The target is an iron chaperone from Methylophilus.

Target sequence: MALLTHDDYLAGLAPEVRSKLQAIQHLVETLLPAATRCISYRIPAYHDQRVFFYFAAFKNHIGIYPPVRHDQALITALAAYRGEKGNLSFPLAQPLPLNLIARVVLALHLEHHTLAPKQQA

Starting minibinder: SKEEMKKAVREFAKGLTIAQIRRIIKKLVPELVKRAKEGGKKIRKFLTDVIVTLWEALQKKEKEEANQ

A model of the two together, with the target as the first chain:
Amino acid sequence: MALLTHDDYLAGLAPEVRSKLQAIQHLVETLLPAATRCISYRIPAYHDQRVFFYFAAFKNHIGIYPPVRHDQALITALAAYRGEKGNLSFPLAQPLPLNLIARVVLALHLEHHTLAPKQQA
Amino acid sequence: SKEEMKKAVREFAKGLTIAQIRRIIKKLVPELVKRAKEGGKKIRKFLTDVIVTLWEALQKKEKEEANQ
Repeated sequence: MALLTHDDYLAGLAPEVRSKLQAIQHLVETLLPAATRCISYRIPAYHDQRVFFYFAAFKNHIGIYPPVRHDQALITALAAYRGEKGNLSFPLAQPLPLNLIARVVLALHLEHHTLAPKQQA
Repeated sequence: SKEEMKKAVREFAKGLTIAQIRRIIKKLVPELVKRAKEGGKKIRKFLTDVIVTLWEALQKKEKEEANQ
């Protein structure tokens, strides 16, 4: 299946996994109503001036990208979910820590908006 | 303290509608971005905590209304 939209991606998931990704969608869109959905690297993402937040379902976890880099307190709080390269893995066997993910969404959006000017896409 | 601030935000949110909380979040996020660009780490952390606490209160209200 060609993955042209978030809905296309989510349609291929088991219902309980889809519900978790939908909770992430609702979270992002509530916090950042100007952000728009896109597909990047074949996974669902959000764009506001540039792509700043990716999320994907895997066999046993949900991945969130890119790594948080500039908020040490948040990086410390993410220790249980953060891999060696800083990418996040949230086990599907557990409820999503949505308030922690909300902090990640804001941090990644903030890192994008405080970086160099957007001269290219 | 941060816990006292969160308690105050939760109490404040109890008197608001879902639409009002969403409008406040919509206004606060651009302010967070502005303060972060100015290098205000303390105000950035404060605004982040307020926004997340409002978001939590909003989720609770949305859940309650869905159950009615």

The structures and effects described here are a model's predictions, plausible but never checked by experiment.

The first step was V52->Q, in the binder's third helix, and the variant's predicted affinity fell sharply. Valine had only grazed the target's N99, R103 and L106. Glutamine hydrogen-bonded to the backbone of N99 and rested against R103. Elsewhere, binder V29 met target L32, while binder V33 left target L110. The new hydrogen bond probably could not repay the cost of fitting a longer, polar side chain here.

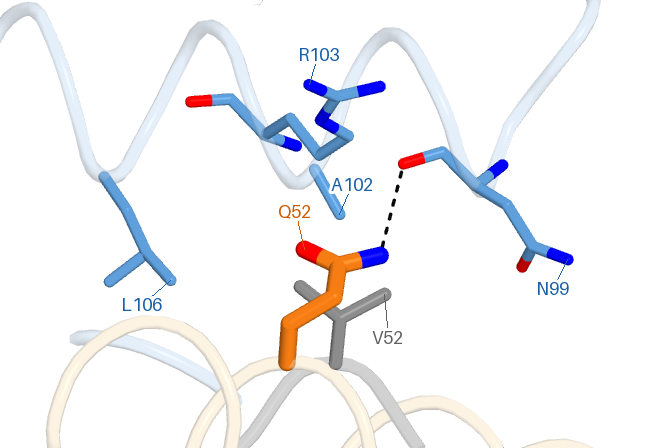
V52->Q, with the old side chain in gray, the new one in orange, and target residues N99, A102, R103 and L106 in blue. Only one of the repeated predictions is pictured each time, with dashes for its possible hydrogen bonds; some don't hold up in repeat predictions, and the text doesn't count them.

Next came the double mutant K37->T and D49->Q, and modelled binding diminished. Binder K37 had leaned on target T114, and D49 had formed a salt bridge with target R103. Neither replacement kept a steady contact. The missing charge pair is a plausible cause, though this step could not separate the two substitutions.

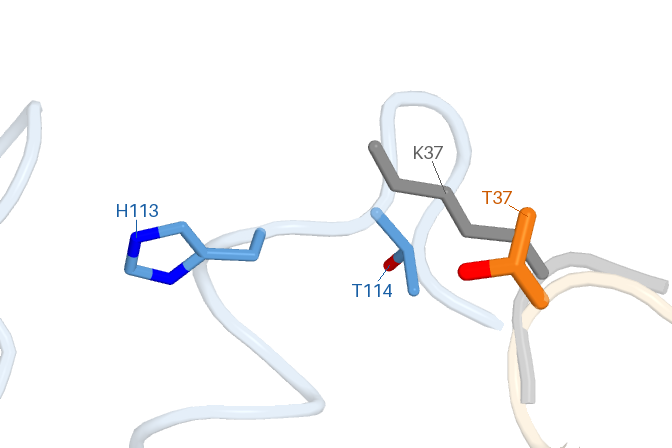
K37->T beside target H113 and T114.

For this binder, R44->H greatly hindered predicted binding. Arginine had lain against target L110, which histidine hardly reached. A short, rigid ring may be a poor stand-in for a long, flexible side chain at this spot.

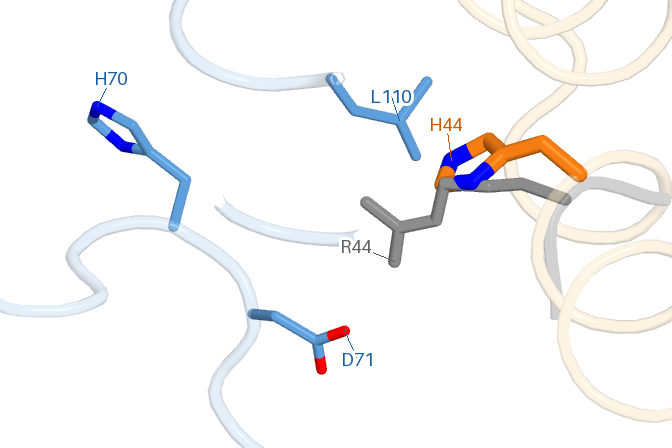
R44->H with target H70, D71 and L110.

Computed binding with K6->E and R44->K held about level. Lysine at binder position 44 kept the contact with target L110, consistent with a need for reach. Glutamate at position 6 removed a positive charge near target R103 but found no lasting partner. With no net gain, the starting design remained the current lead.

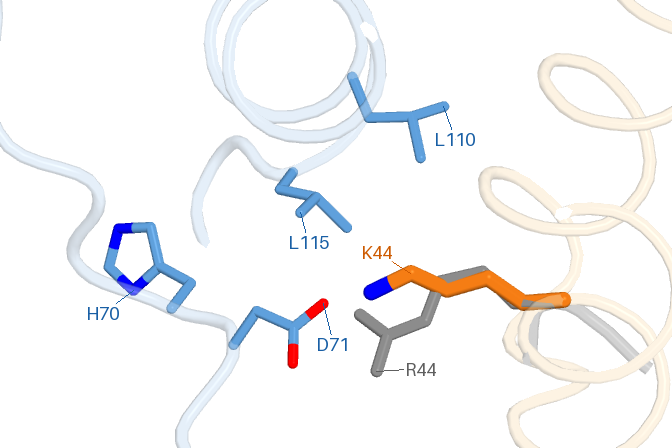
R44->K with target H70, D71, L110 and L115.

The pair Q59->A and E62->S was expected to leave the complex about as stable as before. Target H26 lost a faint touch from binder Q59 and a hydrogen bond from E62, and binder K26 came away from target P33. Those contacts apparently contributed little in this design.

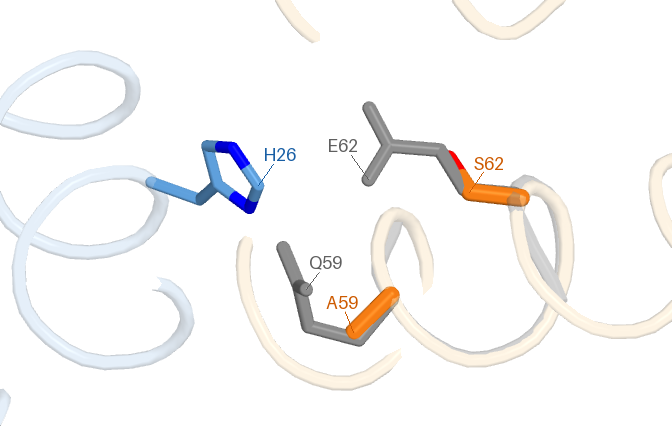
Q59->A and E62->S near target H26.

With I25->Q and I51->L, predicted affinity decreased. Binder position 25 traded hydrophobic packing against target L31 for a hydrogen bond to the backbone of T30 and a contact with P33. Position 51 stayed against target L106. New contacts from binder V29 to target L32 and binder L58 to target T30 did not compensate. Losing the nonpolar side chain at 25 may have hurt, but neither substitution was tested alone.

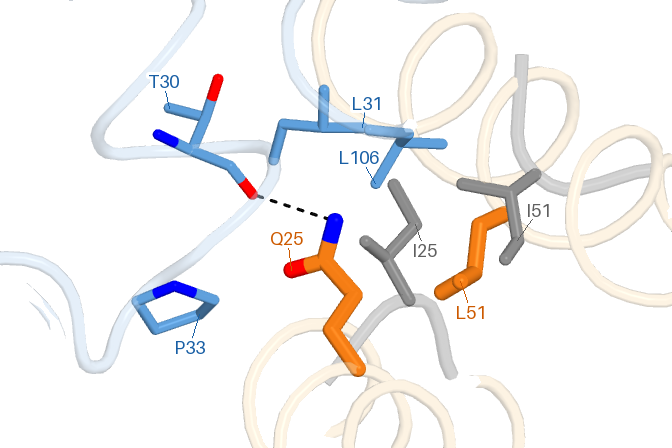
I25->Q and I51->L with target T30, L31, P33 and L106.

In the K45->L mutant, modelled binding was preserved. The lysine's salt bridge to target D71 disappeared, and leucine made no steady contact in its place. Salt bridges exposed to water often add little net stability, which may have been the case here.

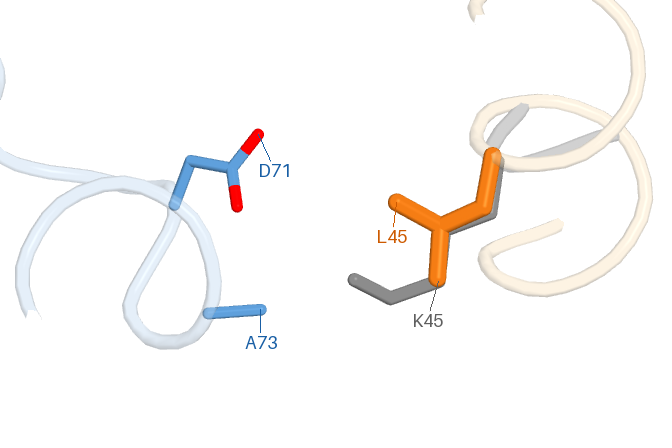
K45->L near target D71 and A73.

In the binder's second helix, L32->W severely hindered predicted binding. Leucine had sat against target L110, and tryptophan touched both L106 and L110. The broader contact does not explain the loss, though the bulky ring may have fitted awkwardly between the helices.

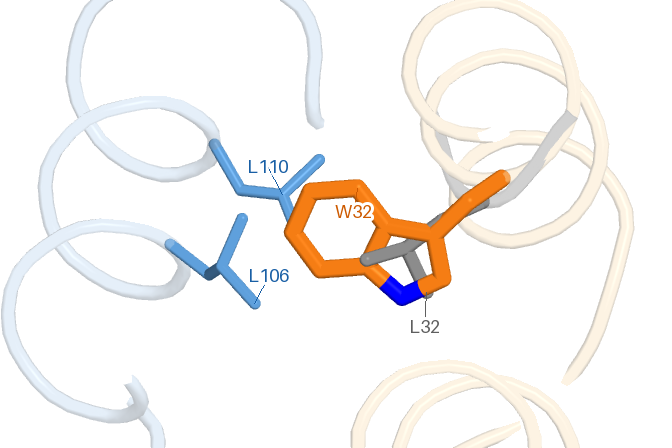
L32->W against target L106 and L110.

Predicted binding with V52->D worsened dramatically. Valine had sat lightly against target N99, R103 and L106, but with aspartate the binder could not be placed reliably at all. Together with the glutamine result, this suggested that the site disfavors polar groups, even an acid close to the target's arginine.

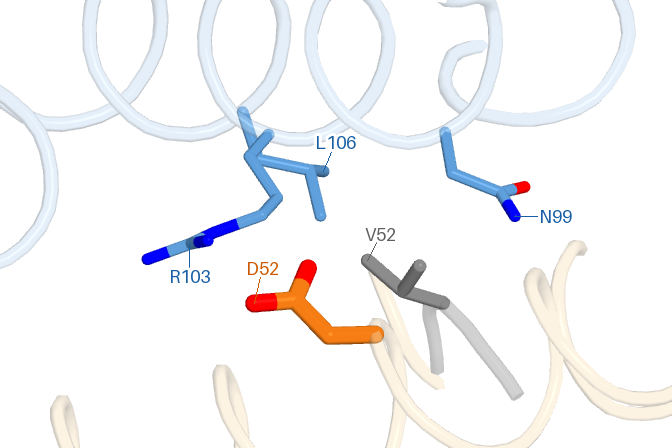
V52->D with target N99, R103 and L106.

The substitution W55->F was expected to strengthen the complex. Tryptophan had spanned target L27, T30, L31, L98 and N99, whereas phenylalanine kept only L27, T30 and L31. However, new packing appeared elsewhere: binder V29 against target L106, V52 against target N99, and E62 against target H26. The smaller ring may have let this particular design settle more closely. The variant became the current lead.

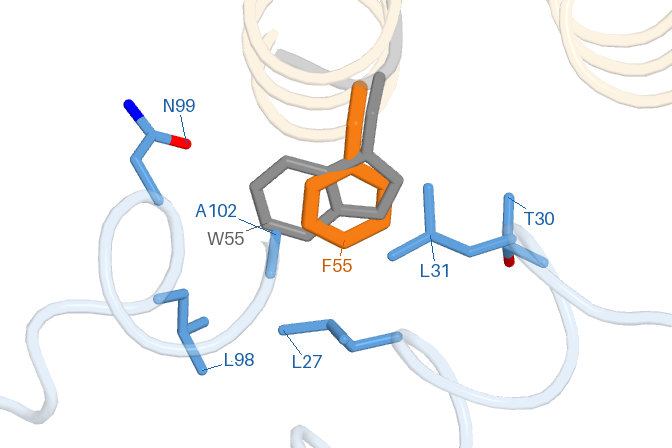
W55->F among target L27, T30, L31, L98, N99 and A102.

When P30->Q and Q59->M were added, predicted affinity increased. Binder position 30 had no steady target contact before or after, although replacing a proline can relieve strain in a helix. At 59, both side chains lay against target L98, for which methionine is the more hydrophobic partner. The gain came even though binder R44 lost its packing against target L110. Both substitutions joined F55 in the current lead.

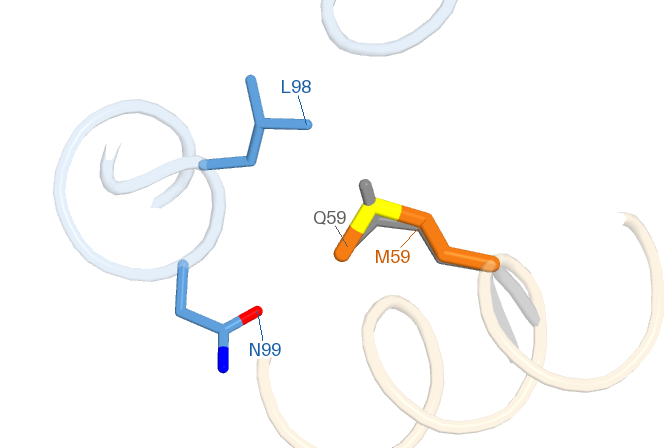
Q59->M beside target L98 and N99.

The next mutant carried the reversion M59->Q, and computed binding diminished. Where methionine had nestled against target L98, glutamine only brushed L98 and N99. Because binder Q30 stayed in place, this step isolated a contribution from methionine, most likely through nonpolar packing. M59 was kept.

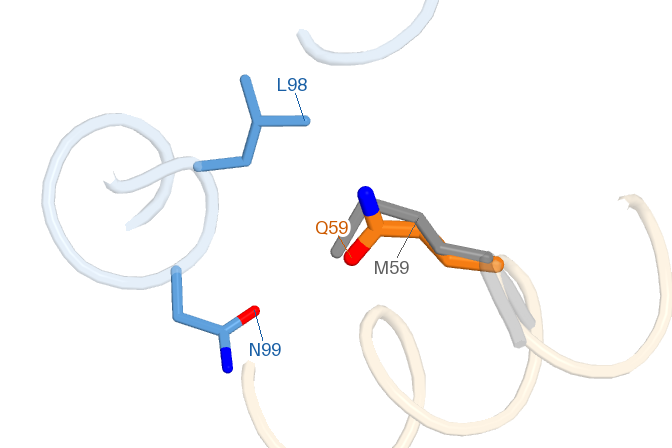
M59->Q beside target L98 and N99.

For the current lead, L32->F badly hindered modelled binding. Leucine by now touched both target L106 and L110. Phenylalanine kept only L110, and binder F55 lost its hold on target L31. Both aromatic replacements had fared poorly here, pointing to a space shaped for leucine, where hydrophobicity alone was not enough.

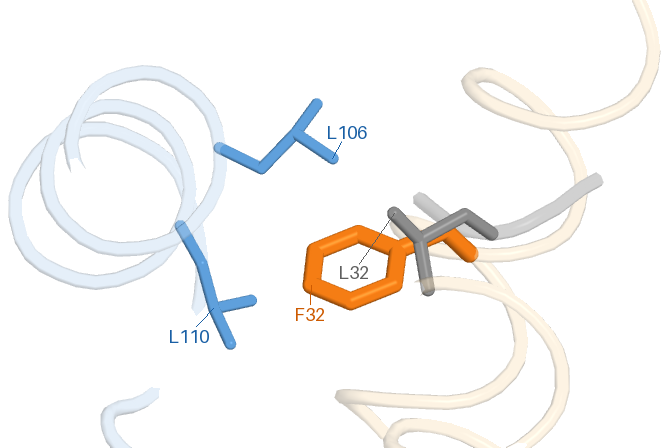
L32->F with target L106 and L110.

Binding with F55->G worsened steeply in the prediction. Glycine removed the ring that had covered target L27, T30 and L31, and no trustworthy bound arrangement emerged. The likely cause was the loss of a hydrophobic anchor, perhaps compounded by glycine's tendency to loosen helices.

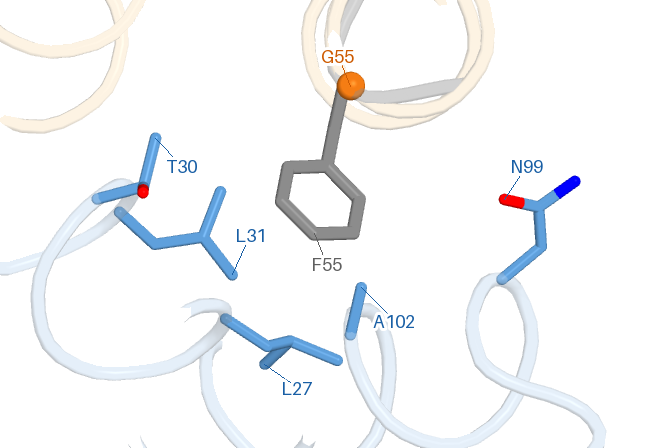
F55->G, laid onto the earlier design's pose, with target L27, T30, L31, N99 and A102.

Together, A36->S and D49->E were expected to leave the strength of the complex essentially unchanged. Alanine had packed against target L110, while serine only skimmed L110 and T114. Glutamate preserved the salt bridge to target R103. Binder R44 regained target L110, but the positive charge of binder K6 came near R103. These small shifts may have offset one another, and neither substitution was carried forward.

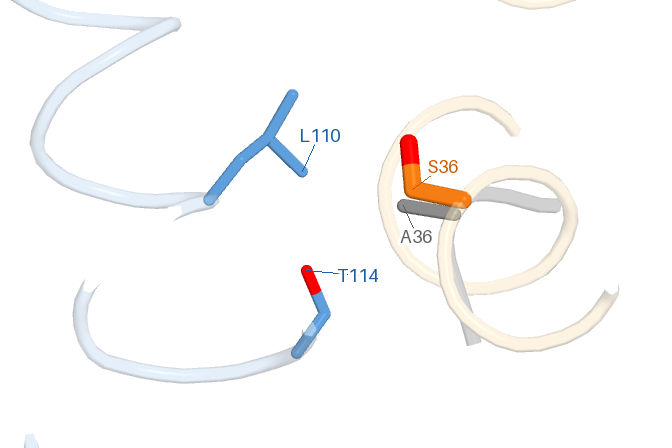
A36->S near target L110 and T114.

The K37->Q variant's predicted affinity was maintained. Glutamine settled against target T114, which the lysine scarcely touched in the current lead. The closer contact brought no clear benefit, so K37 stayed.

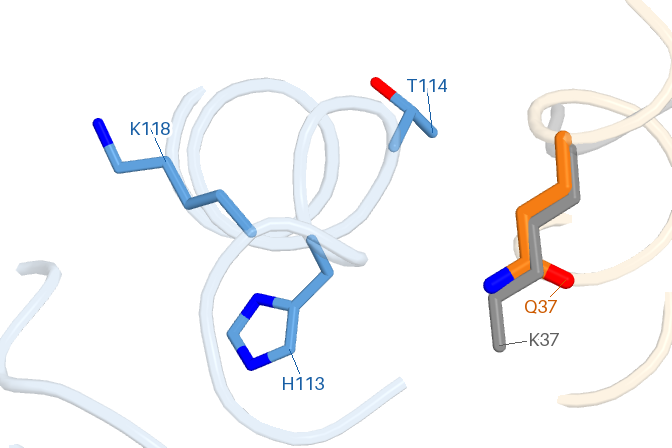
K37->Q with target H113, T114 and K118.

In the F55->W mutant, modelled binding was preserved. Tryptophan kept target L27, T30 and L31 and extended to L98, N99 and A102, while binder M59 picked up target H26. In exchange, binder V29 and L32 lost target L106, and binder V52 lost target N99. Phenylalanine's earlier advantage therefore seemed to depend on the surrounding sequence. F55 was retained.

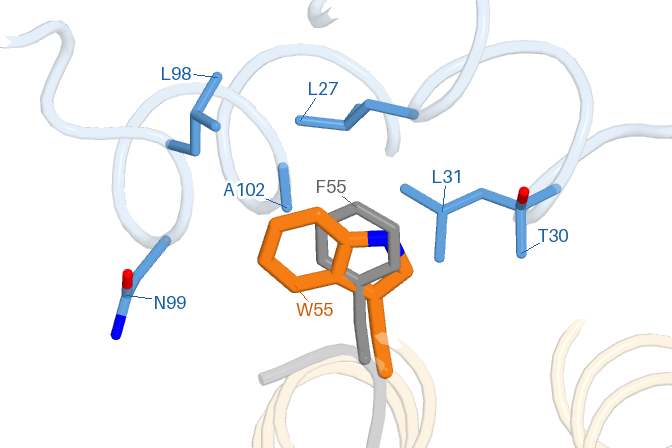
F55->W among target L27, T30, L31, L98, N99 and A102.

The best design overall carried W55->F, P30->Q and Q59->M. It was predicted to bind far better than the starting minibinder, with a confidently modelled interface.

Final sequence: SKEEMKKAVREFAKGLTIAQIRRIIKKLVQELVKRAKEGGKKIRKFLTDVIVTLFEALMKKEKEEANQ

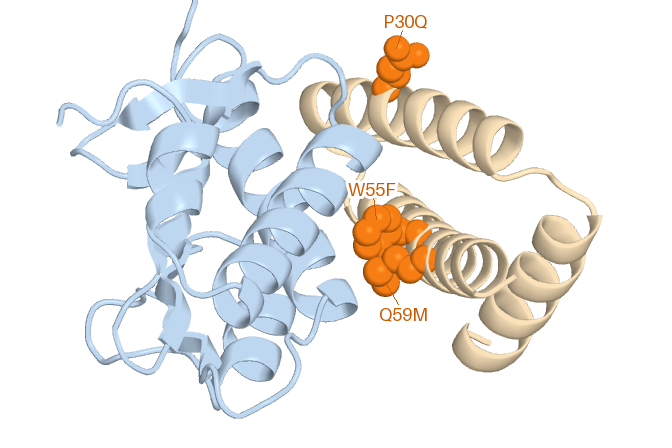
The whole final complex, with the target in pale blue, the binder in pale orange, and the side chains that differ from the start as orange spheres.

Against this target, the predictions favor well-fitted nonpolar side chains along the binder's second and third helices. Position 55 needs an aromatic ring over target L27, T30 and L31, with phenylalanine matching or beating tryptophan. Methionine is preferred to glutamine at 59 against target L98, leucine suits 32 against target L106 and L110, and compact valine suits 52 beside target N99. Binder I25, V29, A36 and I51 complete the hydrophobic face, though their individual contributions were not isolated.

Around that face, the predictions favor a long side chain such as arginine or lysine at binder position 44 and, more tentatively, an acid at 49 to pair with target R103. Binder positions 45 and 62 appear more forgiving. The changes to avoid are polar or charged residues at 52, aromatic rings at 32, histidine at 44 and glycine at 55. Trading hydrophobic contact for an extra hydrogen bond also looks like a poor bargain on this surface.